The target is the tail assembly chaperone from Lysinibacillus halotolerans.

Target sequence: MIGKRKLPVVELFDVEVKEENGEFFEEKTNKERFPLFFNNHSLKVGREYGILEKALESELLEMISAMGIEAATKGELSATEVVLVKDKLDKEHMKNIIYLGYVGPRNDYYDLETFKNKYNADFEEVLDTYLNLLMYNFSKDTNNNFKKALEQATEKQKGKK

Starting binder: KKKKKRMLKFLKKMKKEVKEELKEVKKAIEKISNKEIIQKFEMSGMLFAILLFLINIFMKELQ

Predicted complex (target, then binder):
């Protein structure tokens, strides 16, 4: 089991242009910070927007299932599989997945278009957040599996007559 | 260029963490006899494999 991981966060803001001494500058206004995690609410919203049915992550899971876990853990895919991933993996896809993390803990949230207009991160920031979100949720799921294994072992030791 | 170096450092760190998670998953699979729990760990392994593959793709593009 791995130790506790902190939640990834996003910062949303509006960008305004201000003039000072005849020069123009960007100003970030209305800053908000939100934690991200996936839950059943994320899944419901993802289905409503049509994000999940053709999600890259679902297609990757199918490919890796066919390949087998030993081959997949080397992190090697065929040239054809790499092309498929690169065709679907872009900034907009990563923002869609991040949005689902944003809606998970909330009942009151921006729609997808508004969220993307306020989410002004560059590519490297989006990639960082996307990978951290996946890592957080995969680690959480794995820790739950370890907990279930321990509970099964304890119940076995108690026995049943 | 400086951003690329920092992103590569981040990706290398995360790759190490993912490999450690995969090692723990493989150890658990070897020790567990319950079929349903083994299947859950196999799913965990596949999820980390997805992450490992994504990291490798981005590292290759940055190098």
């Amino acid at each position: 089991m791995i130790g506790k991981r902190k939640l990834p966060v996003v910062e949303l803001f509006d960008v305004e242009v201000k003039e000072e001494n005849g020069e123009f500058f960007e100003e970030k206004t209305n800053k908000e910070r939100f934690p991200l995690f996936f839950n059943n609410h994320s899944l419901k919203v993802g289905r409503e927007y049509g994000i999940l049915e053709k999600a890259l992550e679902s297609e990757l899971l199918e490919m890796i299932s066919a390949m087998g876990i030993e081959a997949a853990t080397k992190g090697e895919l065929s040239a054809t599989e790499v092309v498929l991933v690169k065709d679907k993996l872009d900034k907009e896809h990563m923002k869609n997945i991040i949005y689902l993390g944003y809606v998970g803990p909330r009942n009151d949230y921006y729609d997808l278009e508004t969220f993307k207009n306020k989410y002004n991160a560059d590519f490297e920031e989006v990639l960082d957040t996307y990978l951290n979100l996946l890592m957080y949720n995969f680690s959480k799921d794995t820790n739950n599996n370890f907990k279930k294994a321990l509970e099964q072992a304890t119940e076995k030791q108690k026995g049943k007559k | 260029k400086k951003k690329k170096k920092r992103m590569l450092k981040f990706l290398k760190k995360m790759k190490k963490e993912v490999k450690e998670e995969l090692k723990e998953v493989k150890k658990a699979i070897e020790k567990i006899s319950n079929k349903e729990i083994i299947q859950k760990f196999e799913m965990s392994g596949m999820l980390f494999a997805i992450l490992l593959f994504l990291i490798n793709i981005f590292m290759k593009e940055l190098q």

Nothing was measured in a laboratory: every structure and outcome below is a computed prediction.

## Trial 1

The binder replacements N34->D, L47->K and L62->Y were together predicted to strengthen binding, and the variant became the working design. In helix 2, K47 kept leucine's contact with target F138 and added a salt bridge to target D141. Y62 hydrogen-bonded to target E124, where leucine had found no stable partner, and loop residue D34 turned a glancing contact with target Q152 into a hydrogen bond. Any of these polar links may have helped.

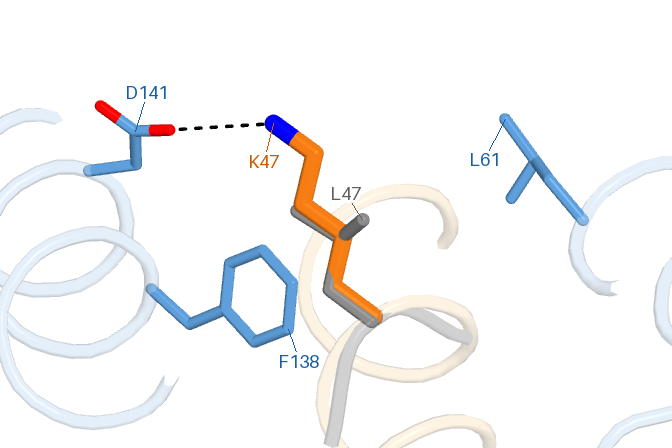
L47->K near target L61, F138 and D141, with the old side chain gray, the new one orange and target residues blue. Here and below, any dashes link polar atoms that lie close in one sampled model; some don't hold up in repeat predictions, and the text doesn't count them.

## Trial 2

With M7->A, L54->Y and N56->Q, the modelled interaction got weaker, so the working design stood. Shortening helix 1 residue 7 gave up target L127. In helix 2, Q56 settled against target G75, while Y54 reached beyond leucine's partners, target L60, V85 and L131, and hydrogen-bonded to target E57. Despite its wider reach, tyrosine may have crowded this hydrophobic site.

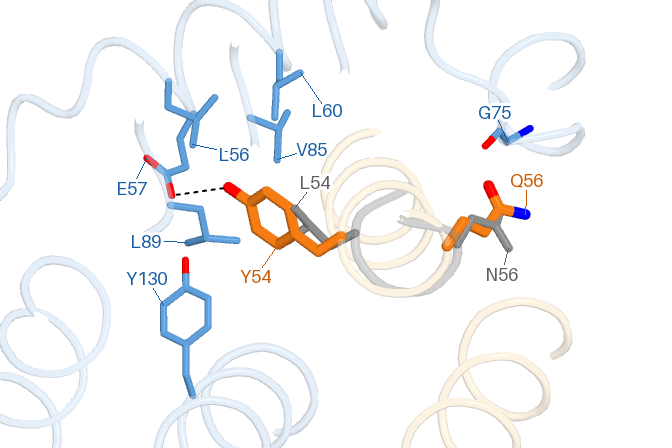
L54->Y and N56->Q with target L56, E57, L60, G75, V85, L89 and Y130.

## Trial 3

Replacing F10->M, L22->W and A49->L brought a large predicted loss, and none was kept. In helix 1, phenylalanine had covered target D128, L131 and N132, but methionine held only D128, plausibly a costly retreat. W22 traded target T73 for I69, and L49 in helix 2 only grazed target I64, which alanine had rested against.

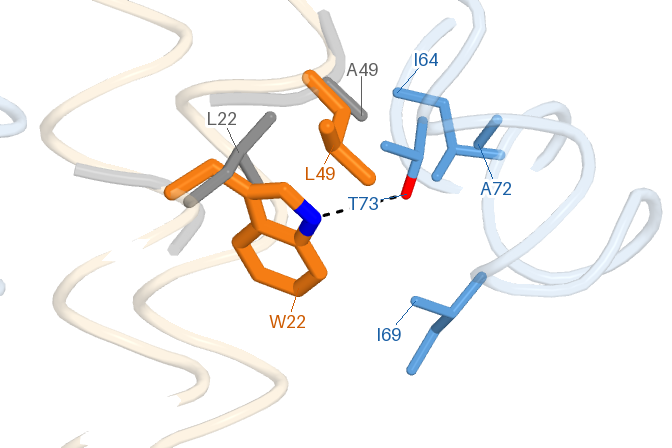
A49->L and L22->W with target I64, I69, A72 and T73.

## Trial 4

The variant with I50->W, N56->L and E61->Y, all in helix 2, was far less likely to bind, by the model, and was discarded. It could not be placed reliably, so its contacts were unknown. Binder N56 and E61 had only brushed the target, whereas I50 had nestled against target L60, L61 and I64, perhaps leaving no room for tryptophan.

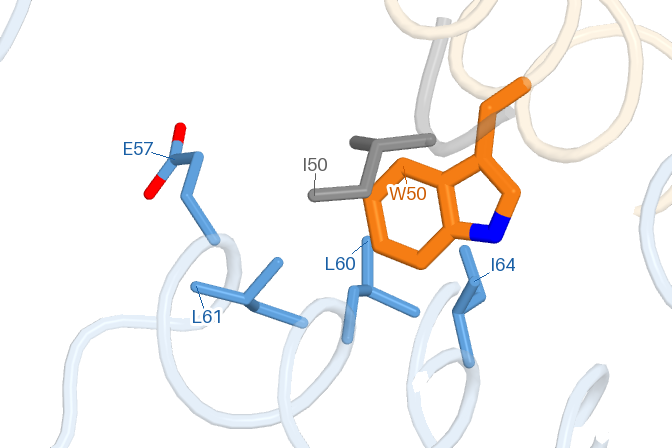
I50->W, laid onto the earlier design's pose, with target E57, L60, L61 and I64.

## Trial 5

M7->R, A28->Q, F41->Y and E42->D were expected to reduce affinity sharply and were dropped. In helix 1, R7 exchanged target L127 for a salt bridge to D128, while Q28 stayed on target F146. In helix 2, D42 lost a faint contact with target I69, and Y41 left target N145 and F146 to hydrogen-bond with Q152. The new polar bonds may not have repaid the lost hydrophobic packing.

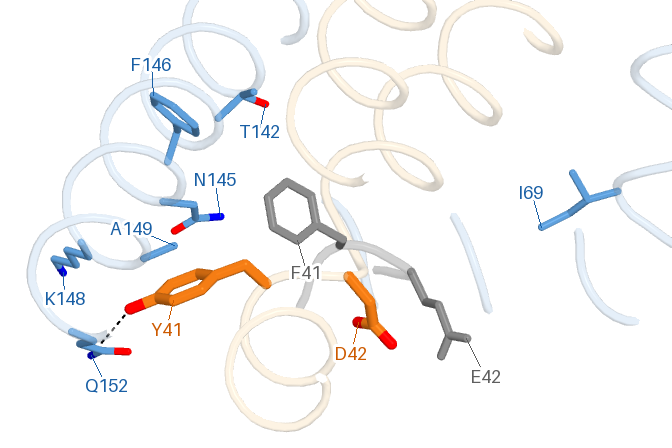
F41->Y and E42->D with target I69, T142, N145, F146, K148, A149 and Q152.

## Trial 6

Predicted binding held steady after I37->N, F53->I and I57->V in helix 2, and the working design was retained. N37 gave up target A149 and hydrogen-bonded to Q152, while binder D34 lost its own bond there. I53 touched target I64 and L77, a narrower patch than phenylalanine had covered, and V57 kept target V85. Smaller hydrophobic side chains appeared tolerable at 53 and 57.

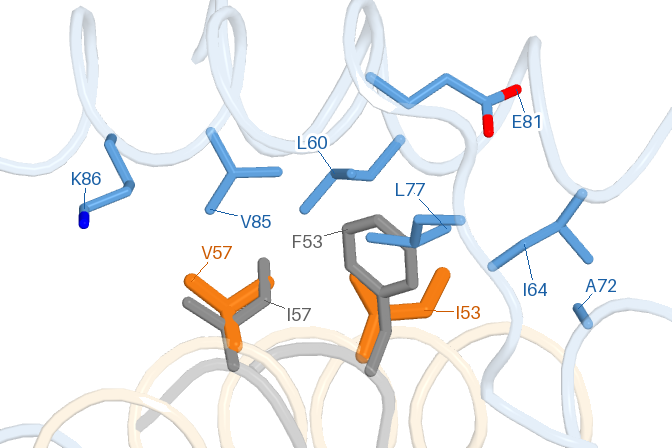
F53->I and I57->V with target L60, I64, A72, L77, E81, V85 and K86.

## Trial 7

L22->E, S33->D and L52->E made little difference to expected affinity and were not adopted. The leucines, one on each helix, had both leaned on target T73, and neither glutamate found a lasting partner. Loop residue D33 formed a salt bridge with target K156, which serine had only skimmed. Either the leucine contacts mattered little or new salt bridges offset their loss.

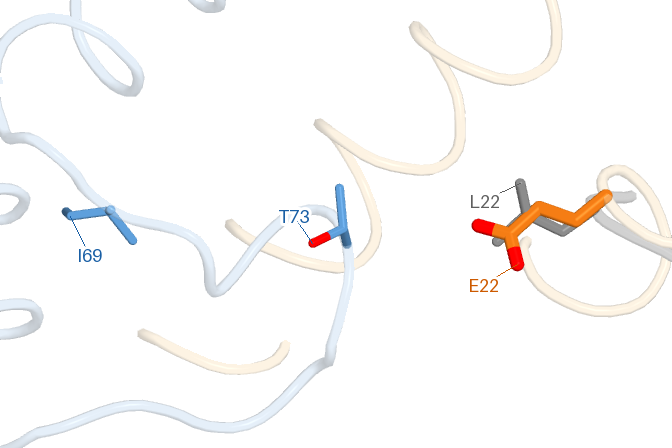
L22->E with target I69 and T73.

## Trial 8

E21->I, S44->N, L54->I and I57->V gave a predicted gain and entered the working design. In helix 1, glutamate had hovered near target M135, whereas I21 lay against both M135 and I2, a plausibly better match for these nonpolar neighbours. In helix 2, N44 kept serine's hydrogen bond to target N145, I54 held target L60 and gained L89, and V57 shifted from target L77 toward V82. No replacement could be credited alone.

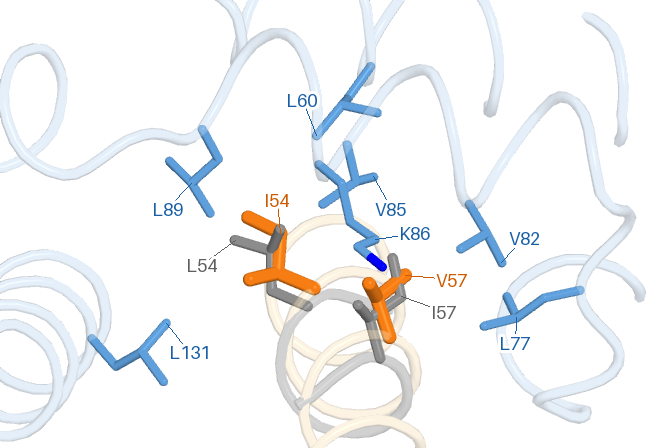
L54->I and I57->V with target L60, L77, V82, V85, K86, L89 and L131.

## Trial 9

The combination of E24->A, A49->I and Y62->F was predicted to weaken binding and was set aside. A24 in helix 1 reached target L150, and I49 in helix 2 switched from target I64 to I69. F62 lay against target F123 and E124 but, lacking tyrosine's hydroxyl, could not hydrogen-bond to E124, which may explain part of the loss.

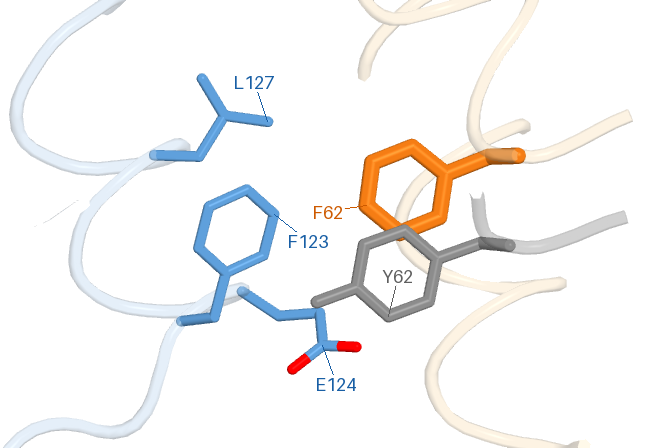
Y62->F with target F123, E124 and L127.

## Trial 10

After K19->R, I32->A and E61->S, the binder was about as likely to bind, by the model, so the working design stayed. Position 19 in helix 1 and position 32 in the loop hardly engaged the target before or after. In helix 2, S61 replaced glutamate's salt bridge to target K86 with a hydrogen bond, suggesting that a neutral polar partner could suffice.

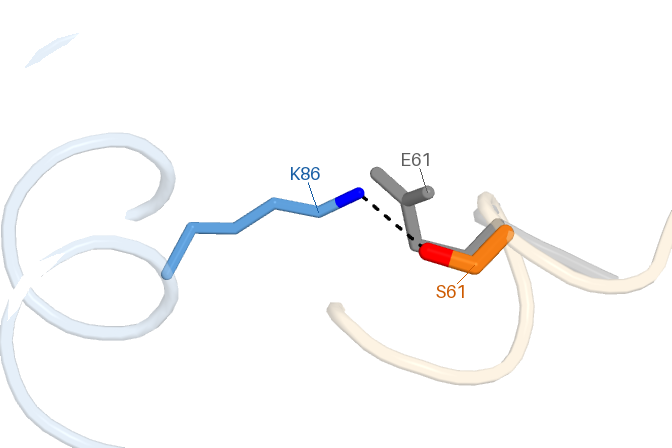
E61->S with target K86.

## Trial 11

E17->F, D34->Q and I50->P produced a large predicted loss and were rejected. No trustworthy arrangement of the complex emerged. Phenylalanine could not preserve the salt bridge from helix 1 to target R5, and the loop's hydrogen bond to target Q152 was put at risk. Proline, which lacks a backbone amide hydrogen, may have distorted helix 2 where I50 had met target L60, L61 and I64.

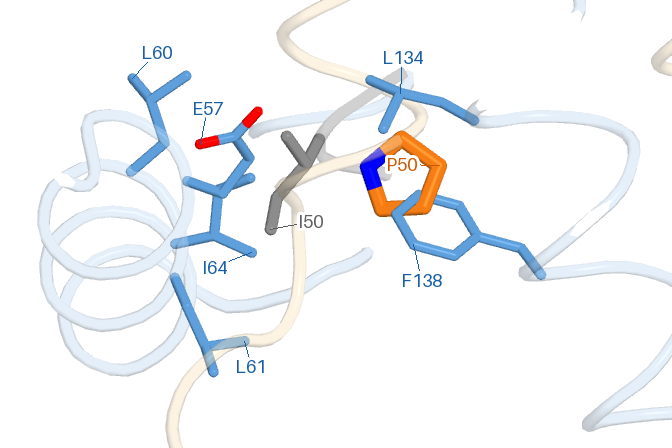
I50->P, laid onto the earlier design's pose, with target E57, L60, L61, I64, L134 and F138.

## Trial 12

The modelled interaction became much weaker with M14->H, K40->N, K47->F and F58->I, leaving the working design unchanged. In helix 1, H14 hydrogen-bonded to target D128 but lost methionine's contact with M135. In helix 2, N40 let go of target N145, I58 lost target F123, and F47 touched more of the target but forfeited the salt bridge to D141. Losses at several sites probably added up.

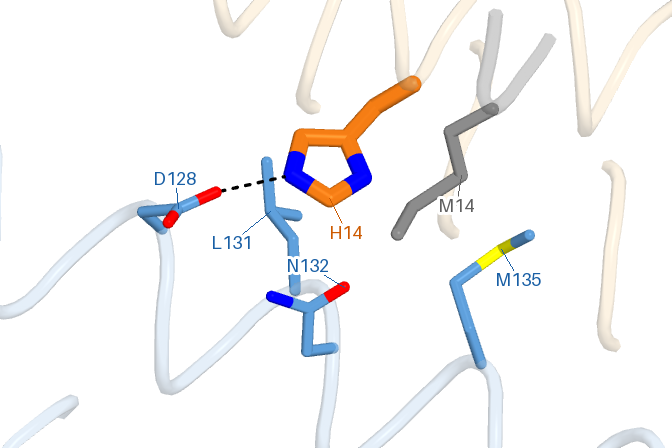
M14->H with target D128, L131, N132 and M135.

## Trial 13

I21->M, E24->D, L52->Q and I54->T were expected to reduce affinity and were not carried forward. In helix 1, M21 swapped target M135 for T142, and D24 moved against target F146. In helix 2, Q52 loosened leucine's contact with target T73, while T54 kept target L89 but lost L60. Threonine may have been too small and polar for that site.

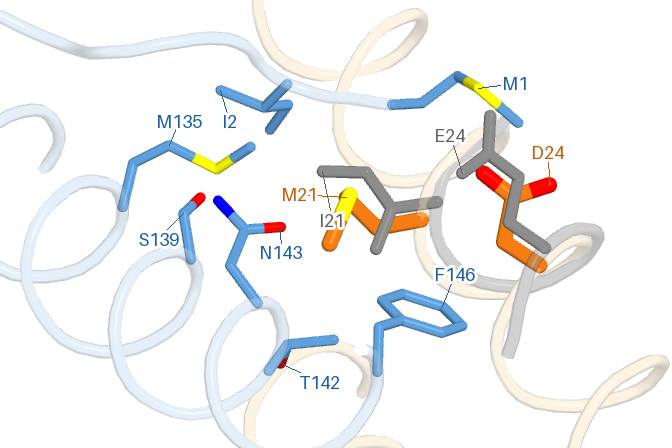
I21->M and E24->D with target M1, I2, M135, S139, T142, N143 and F146.

## Trial 14

With S33->W, M46->S and L52->T, predicted binding weakened greatly, and the variant was abandoned. The binder shifted on the target, and none of the new side chains made a stable contact. Loop residue 33 had contributed little, and helix 2 had already tolerated losing the contact between L52 and target T73. Suspicion therefore fell on removing M46, which had rested on target L61 and S65.

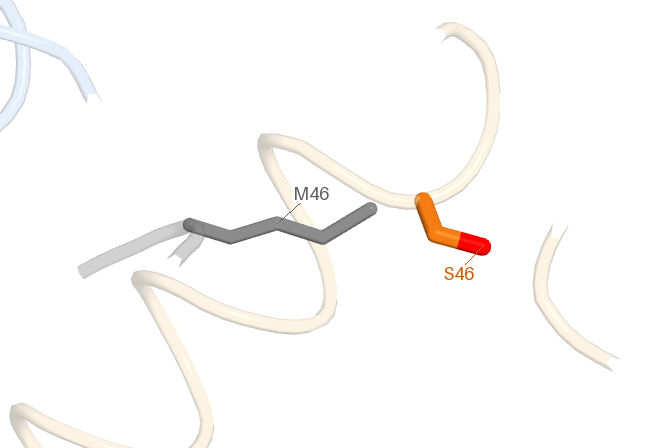
M46->S, with the old binder laid onto the new pose and no target residue close enough to be drawn.

## Trial 15

K19->E, G45->Y and A49->L were expected to enhance affinity and joined the working design. Neither E19 in helix 1 nor Y45 in helix 2 engaged the target steadily, though replacing glycine may have stabilised the helix. L49 met target I69 instead of I64, and binder K47 switched its salt bridge from target D141 to E57. Because A49->L had also appeared in trial 3's large predicted loss, the contacts did not settle the cause.

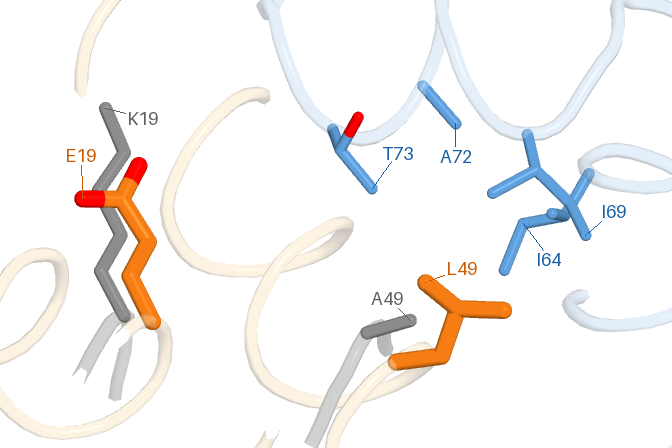
A49->L and K19->E with target I64, I69, A72 and T73.

## Trial 16

L11->Y, F41->M, N44->D and F48->Y made the binder far less likely to bind, by the model, and none was retained. Y11 in helix 1 gained contact with target L127 and L131, and M41 in helix 2 kept target N145 and F146. Nearby, D44 lost asparagine's hydrogen bond to target D141, whose like charge may have repelled it. Y48 left target I2 and hydrogen-bonded to target T142 and the backbone of F138 and S139, apparently without making up the loss.

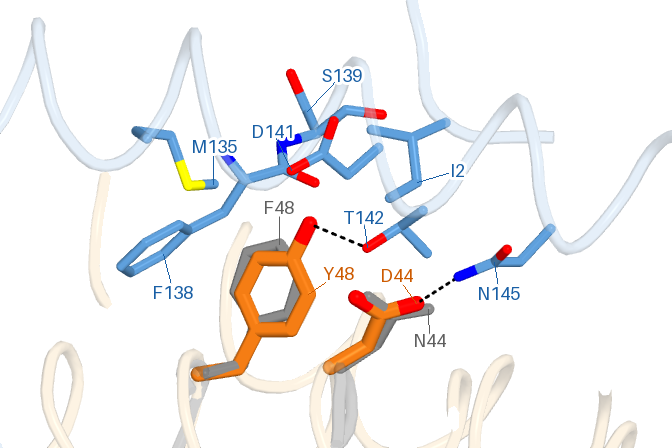
F48->Y and N44->D with target I2, M135, F138, S139, D141, T142 and N145.

## The final design

The best design combined the replacements from trials 1, 8 and 15. It had a confidently modelled interface and was predicted to bind far more strongly than the starting binder.

Final sequence: KKKKKRMLKFLKKMKKEVEEILKEVKKAIEKISDKEIIQKFEMNYMKFLILLFIINVFMKEYQ

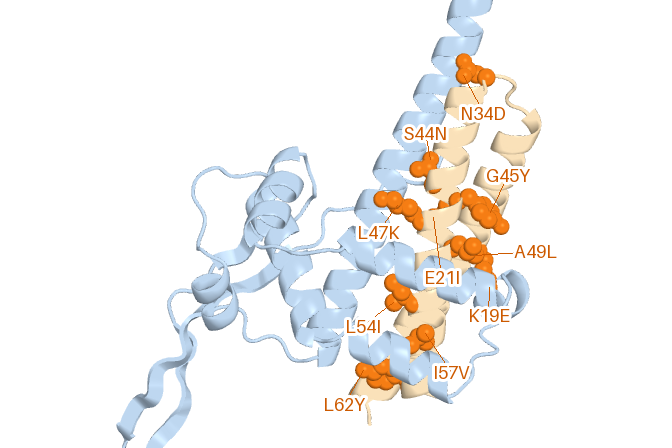
The final complex, with the target pale blue, the binder pale orange and side chains that differ from the start as orange spheres.

Since replacements came in groups, preferences at single positions remained inferences. The predictions favored a hydrophobic face on helix 2: medium aliphatic side chains at binder positions 46, 50 and 54 against target L60, L61 and L89, and phenylalanine at 41, 48 and 58 against target F146, F138 and F123, respectively. Unchanged L51 met target L134, M135 and F138, while 53 and 57 accepted smaller hydrophobic residues. On helix 1, nonpolar M7, F10, M14 and I21 covered target L127, L131, M135 and I2.

Around this core, the predictions favored matched polar partners: binder K47 near target D141 or E57, neutral N44 near target N145, D34 at target Q152, Y62 at target E124, and glutamate or serine at 61 facing target K86. They argued against tryptophan or proline at 50, tyrosine or threonine at 54, serine at 46, aspartate at 44, and trading hydrophobic packing for extra polar bonds.